# A minibinder against an alphaproteobacterial acetyltransferase

The starting design is an 88-residue minibinder aimed at an acetyltransferase family protein from Alphaproteobacteria. Its N-terminal strand pairs with the target's first strand, its third helix lies across the target's sheet, and its first helix adds contacts alongside.

Target: MFTAESDNQEILGFVIGKLMPALEVYNPGGLTLMIDDFCVQSENLWQSVGAKLIEETKAAAKARGATQILIVCGAHDHPKRKFLSEQNLQVASEWFVGGIA

Starting design: NIKIVPINFGGGGAVKQLMAKLKKMKVNLKNNLSPVAKELAKKLFEEFEKKLEKAENLPPEEQEEKLAKAFRKFLKALFRIKREQEQQ

This is the structural model for those sequences.
């Protein structure tokens, strides 16, 4: 886990990733950094705080042999989606949820 | 200036390290939150500190998973409090 901290020891964001084998349907494939939790304190922080967090976690995973990154993004988190699209990432899949009556 | 800090939940003394971090965060919150937001944050800190105390009695491998979950949830809740304050 990495946190992003200000000079005032305020936590402005965090990222949690795990290394996992490649899912066969994704490209380029290989050992994958799976990021299920990636948050910034407010949406205006994606370009600064988010960029630093993703760079550090990618570098740490690459040092351990990762060649692919996979990031979960909520369907309505438009600021995060915009940021991720600017990071040379593309939508790989979507999850749909509903009740069973 | 923004520092990127690694957090390791699997080492001995992880609870102590998190408690020390909470002390620093509490000082910052006193200076940056409205009275309503301070009260919400105080309750959130107390709930997280109880989880840290319970986790201290667990085997190290169980501590790692529980501490990571608890800290993640704590940070998300703290971010919600701060975002709601900024919208006023």

All structures and changes in binding described here are computed predictions, not measurements. Each mutant is made from and compared with the best design so far, and its mutations are kept only where stated. Residues are the binder's unless labelled as the target's.

## The paired strand and the end of helix 3

How does Ile4Val + Leu33Asp + Lys82Ile fare?

Result: Predicted affinity is about the same. On the strand, the shorter Val4 no longer reaches target Ala4 and Leu53. In helix 3, Ile82 gives up a salt bridge to target Glu10, while loop position 33 has no steady contact either way. These losses appear tolerable.

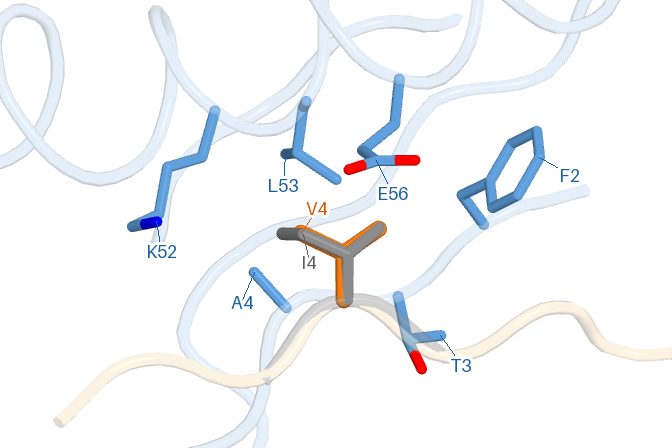
Ile4Val, with the old side chain gray and the new orange, near target Phe2, Lys52 and Leu53 in blue. These views use one predicted model apiece and draw its polar contacts as dashes; the text follows the consensus of the predictions, so the two can differ.

What does Phe79Val + Lys82Leu + Arg83Met do?

Result: A large predicted loss. The Phe79 ring spans target Ile11 to Phe14 and Cys39 to Gln41, whereas valine reaches only target Phe14 and Cys39. Met83 also lacks arginine's hydrogen bonds to the backbone of target Val40 and Gln41. Either change could be costly.

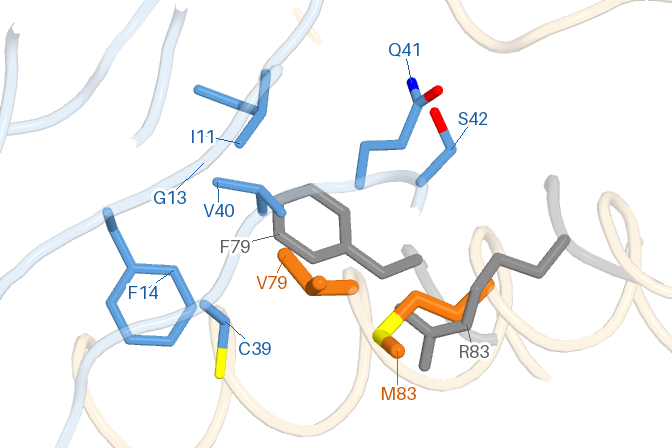
Phe79Val + Arg83Met near target Phe14, Val40 and Gln41.

What follows from Ile2Val + Lys21Arg + Lys82Leu?

Result: Predicted affinity is lower. Val2, just before the strand, trades target Ala4 for Val49. Arg21 preserves helix 1's salt bridge to target Glu5, but Leu82 cannot form one with target Glu10. No single cause stands out.

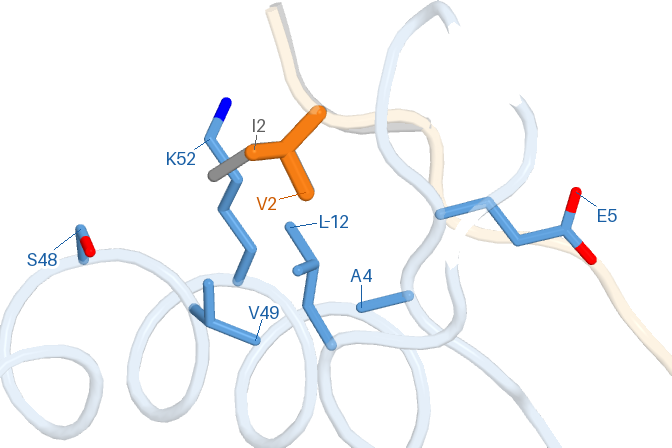
Ile2Val near target Ala4, Val49 and Lys52.

How does Ile2Pro + Met25Tyr + Lys82Leu compare?

Result: Predicted affinity holds steady. Positions 2 and 82 change contacts much as in the previous mutant. In helix 1, Tyr25 retains the contact with target Ile11 and adds a hydrogen bond to target Glu5, which may compensate.

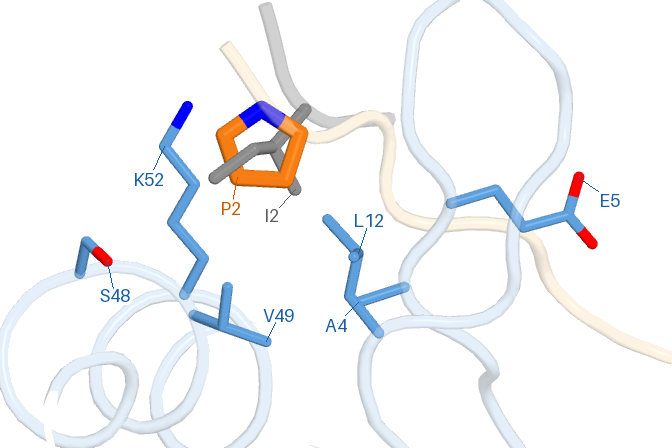
Ile2Pro near target Ala4, Val49 and Lys52.

## The helices and the N-terminus

What happens with Lys21Leu + Asn28Lys + Phe79Val?

Result: This mutant is expected to reduce affinity sharply. Leu21 loses the salt bridge to target Glu5, and Val79 touches only target Gln41. A new hydrogen bond from Lys28 to the backbone of target Asn8 apparently cannot make up the difference.

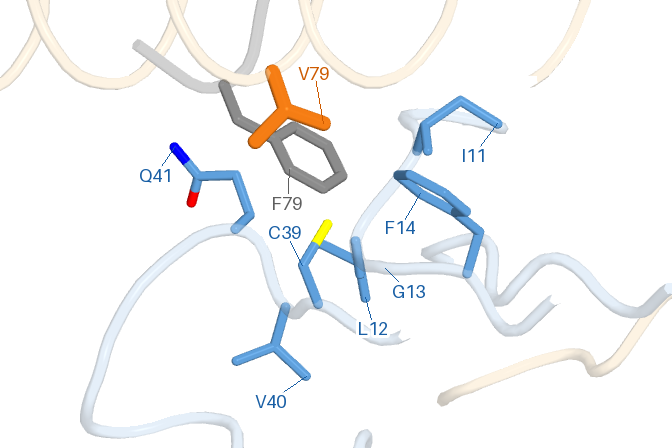
Phe79Val near target Ile11, Phe14 and Gln41.

What about Phe9Asn + Lys76Ala + Phe79Leu?

Result: Predicted affinity is much lower. Loop residue Asn9 lets go of target Met1, Ala76 loses the salt bridge to target Asp37, and Leu79 covers less of the sheet than the ring does. All three may contribute.

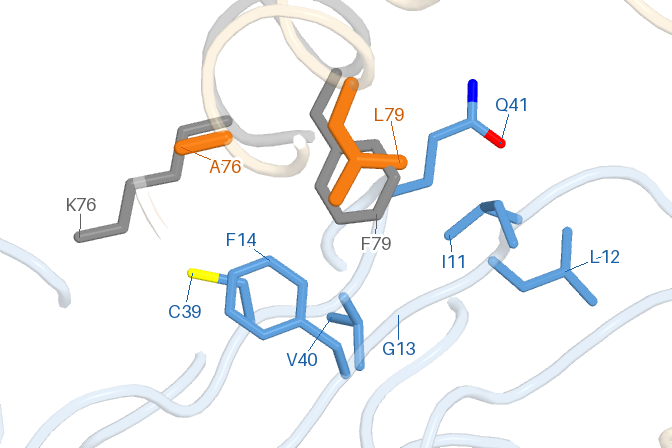
Lys76Ala + Phe79Leu near target Phe14, Cys39 and Gln41.

How does Asn1Ser + Pro6Glu + Lys82Ile fare?

Result: Essentially no predicted change. Ser1 hydrogen-bonds to target Asp7, which asparagine only grazes, and Glu6 rests on target Phe2 as proline does. The new bonding may offset the missing bridge from position 82 to target Glu10.

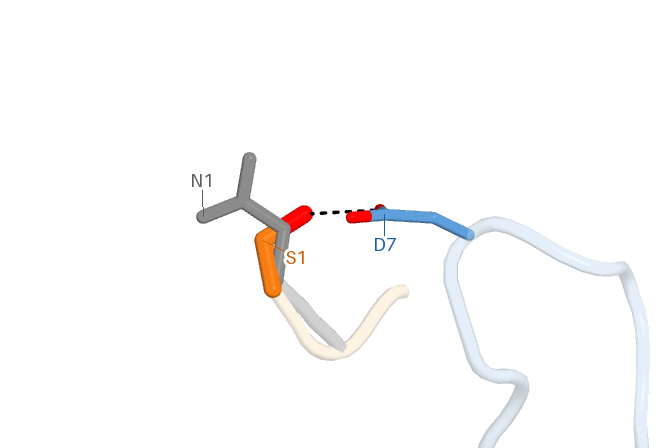
Asn1Ser beside target Asp7.

What does Asn1Asp + Phe71Leu + Phe79Met do?

Result: It is expected to reduce affinity. Asp1 brings a like charge near target Asp7, and flexible Met79 misses target Ile11 to Gly13. Position 71 still touches target Met1, so repulsion and reduced coverage are the likelier causes.

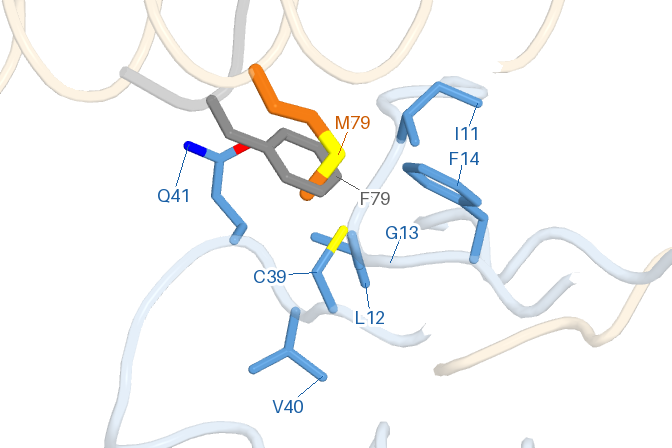
Phe79Met near target Ile11, Phe14 and Gln41.

## Around the target's acidic residues

What follows from Lys3His + Lys24Gln + Glu61Lys?

Result: A predicted gain, and all three mutations are carried forward. His3 keeps the backbone pairing with target Glu5 and adds a hydrogen bond to target Asp7. Position 24 still touches target Gln9, and position 61 in helix 3 has no steady contact. The added bond is a plausible cause, though it is not tested alone.

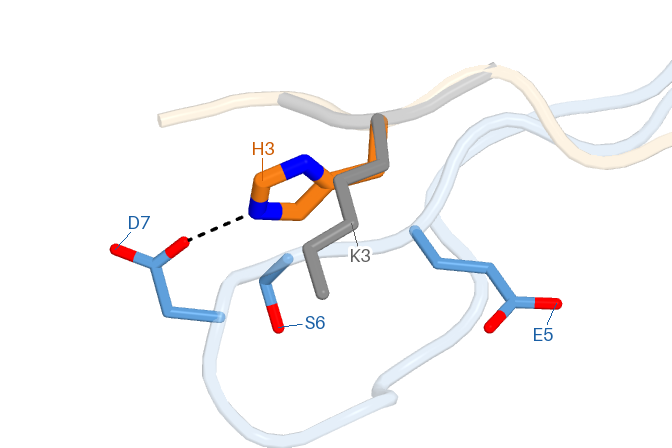
Lys3His near target Glu5, Ser6 and Asp7.

How does Leu75Phe + Lys76Arg + Lys82Gly compare?

Result: Predicted affinity is far lower. Phe75 still meets target Ile11 and Phe14, but Met25 and Phe79 lose target Ile11, perhaps through crowding. Arg76 keeps the bridge to target Asp37 yet leaves target Phe14. Gly82 loses target Glu10 and Gln41, and may loosen the helix.

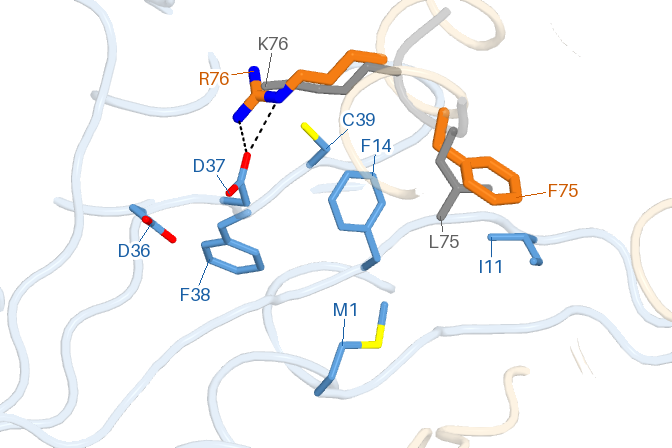
Leu75Phe + Lys76Arg near target Ile11, Phe14 and Asp37.

What happens with His3Arg + Asn28Thr + Arg72Tyr?

Result: The predicted loss is large. In helix 3, Tyr72 lies against the sheet but, being neutral, cannot replace arginine's salt bridges to target Asp36 and Asp37. Arg3 exchanges the bond to target Asp7 for a bridge to target Glu5, while Thr28 retains the bond to target Asn8. The lost charge at 72 is the leading suspect.

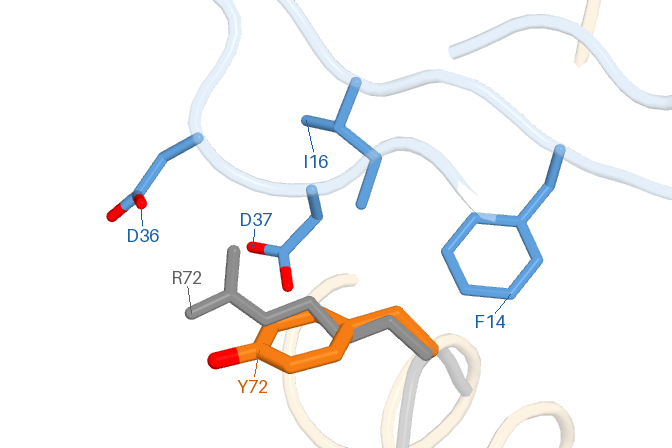
Arg72Tyr near target Phe14, Asp36 and Asp37.

What about Asn1Ser + Asn32Arg + Ala68Glu?

Result: This mutant is expected to enhance affinity and becomes the best design so far. Arg32 gives a previously unengaged loop position a salt bridge to target Glu10. In helix 3, the longer Glu68 rests on target Ile16, which alanine scarcely reaches. Ser1 only brushes the target here, as asparagine does, so the other two seem likelier contributors.

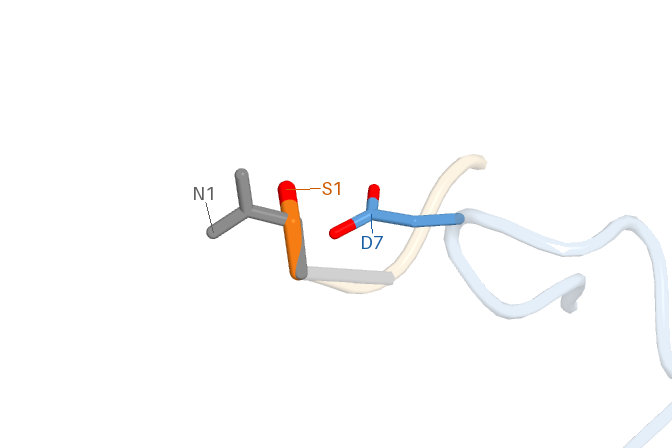
Asn1Ser beside target Asp7.

## The strand and its neighbours

How does Ile2Phe + Ile4Leu + Phe79Leu fare?

Result: Predicted affinity falls steeply. Phe2 gains target Leu12, but Leu4 loses target Phe2, Leu79 keeps only target Ile11, Phe14 and Gln41, and His3 loses its bond to target Asp7. The outcome fits the earlier mutants lacking Phe79.

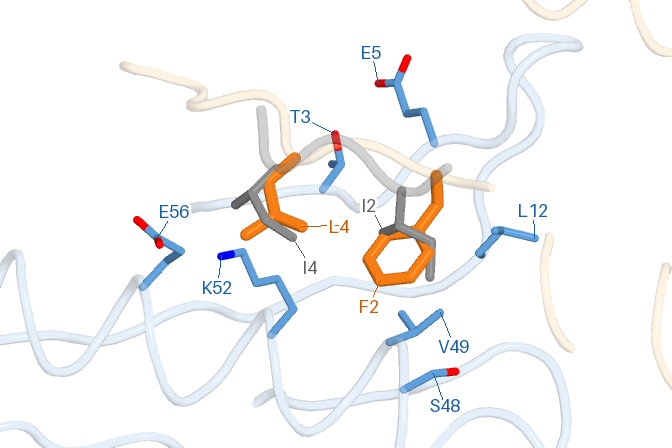
Ile2Phe + Ile4Leu near target Leu12, Val49 and Lys52.

What does Pro6Val + Lys21Arg + Phe71Tyr do?

Result: Affinity is expected to stay about level. Val6 still touches target Phe2, Arg21 bridges to target Glu5, and Tyr71 meets target Met1. Similar chemistry seems to preserve each role.

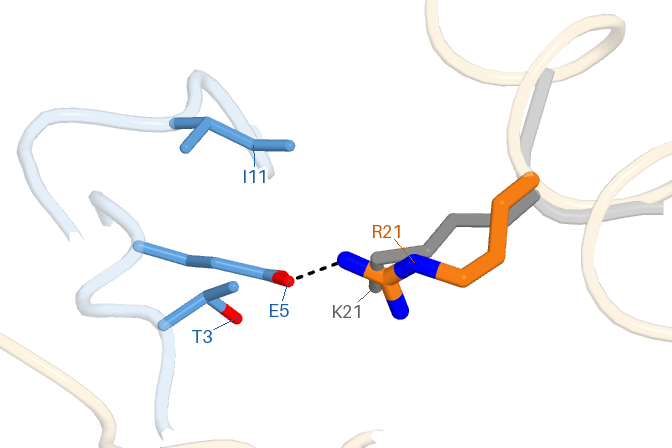
Lys21Arg near target Thr3, Glu5 and Ile11.

What follows from Pro6Glu + Phe9Lys + Glu86Arg?

Result: A predicted loss. Glu6 keeps target Phe2, and Arg86, near the C-terminus, gains a hydrogen bond to target Gln41, but Lys9 loses the ring's contact with target Met1. Since Pro6Glu appears in an earlier neutral mutant, suspicion falls on position 9.

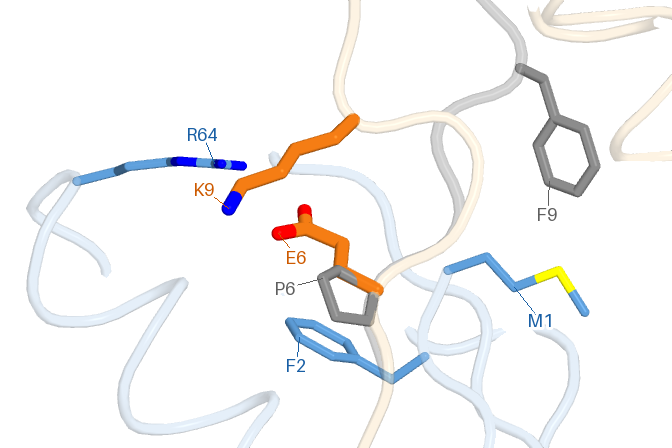
Pro6Glu + Phe9Lys near target Met1, Phe2 and Arg64.

How does Ile4Ala + Lys21Gln + Glu86Leu compare?

Result: Predicted affinity is lower. Small Ala4 no longer reaches target Phe2, Ala4 or Leu53, and neutral Gln21 forfeits the bridge to target Glu5. Position 86 has little contact to lose, so the first two probably matter more.

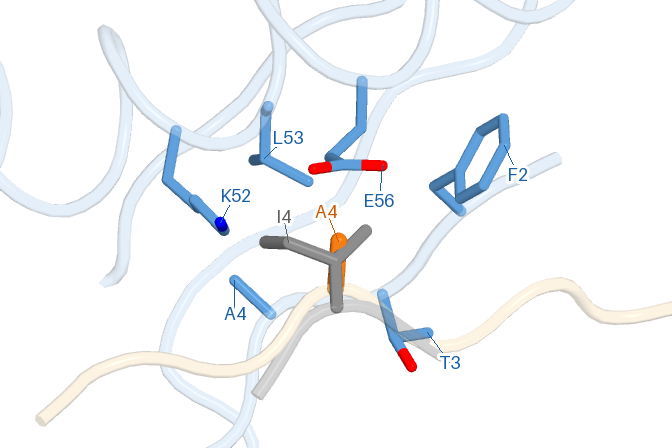
Ile4Ala near target Phe2, Leu53 and Glu56.

What happens with Ile2Phe + Lys54Glu + Lys82Ile?

Result: These mutations are expected to reduce affinity. Phe2 adds target Leu12, Ile82 loses target Glu10, and position 54 in helix 2 stays off the interface. In both mutants containing Ile2Phe, His3 loses its bond to target Asp7, suggesting that the bulky ring disturbs the strand.

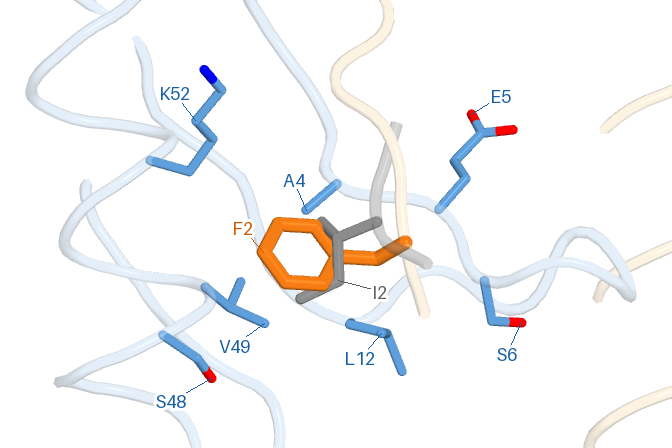
Ile2Phe near target Leu12, Ser48 and Lys52.

## The whole interface

The best design overall carries Asn1Ser + Lys3His + Lys24Gln + Asn32Arg + Glu61Lys + Ala68Glu. Its predicted affinity is higher than the starting design's, and its interface is modelled with confidence.

Final design: SIHIVPINFGGGGAVKQLMAKLKQMKVNLKNRLSPVAKELAKKLFEEFEKKLEKAENLPPKEQEEKLEKAFRKFLKALFRIKREQEQQ

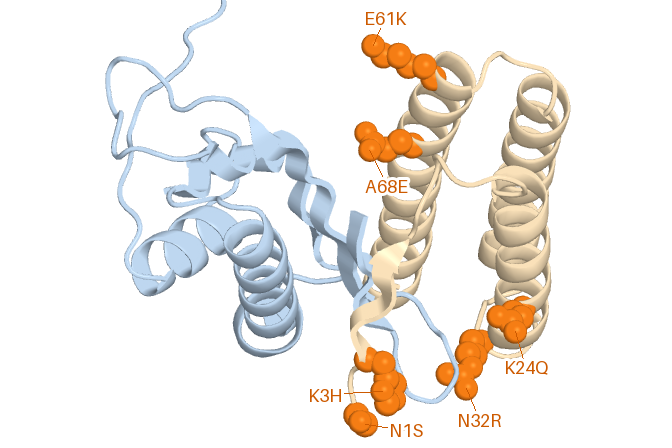
The final complex, with the target pale blue, the binder pale orange and the mutated side chains as orange spheres.

The predictions favor a paired strand with a branched hydrophobic residue at position 4, alongside Phe9 on target Met1 and a broad aromatic ring at 79. Every mutant replacing Phe79 shows a predicted loss, although each carries other mutations too.

Around this core, they favor positive side chains facing the target's acids: Arg72 at target Asp36 and Asp37, Lys76 at target Asp37, lysine or arginine at 21 for target Glu5, and Arg32 at target Glu10. His3 and Glu68 also accompany predicted gains, while positions 6 and 82 accept some variation.

The predictions argue against shrinking Phe79, cutting Ile4 to alanine or neutralizing positions 21, 72 and 76. More tentatively, they discourage extra bulk at 2 or 75, glycine at 82 and an acid beside target Asp7.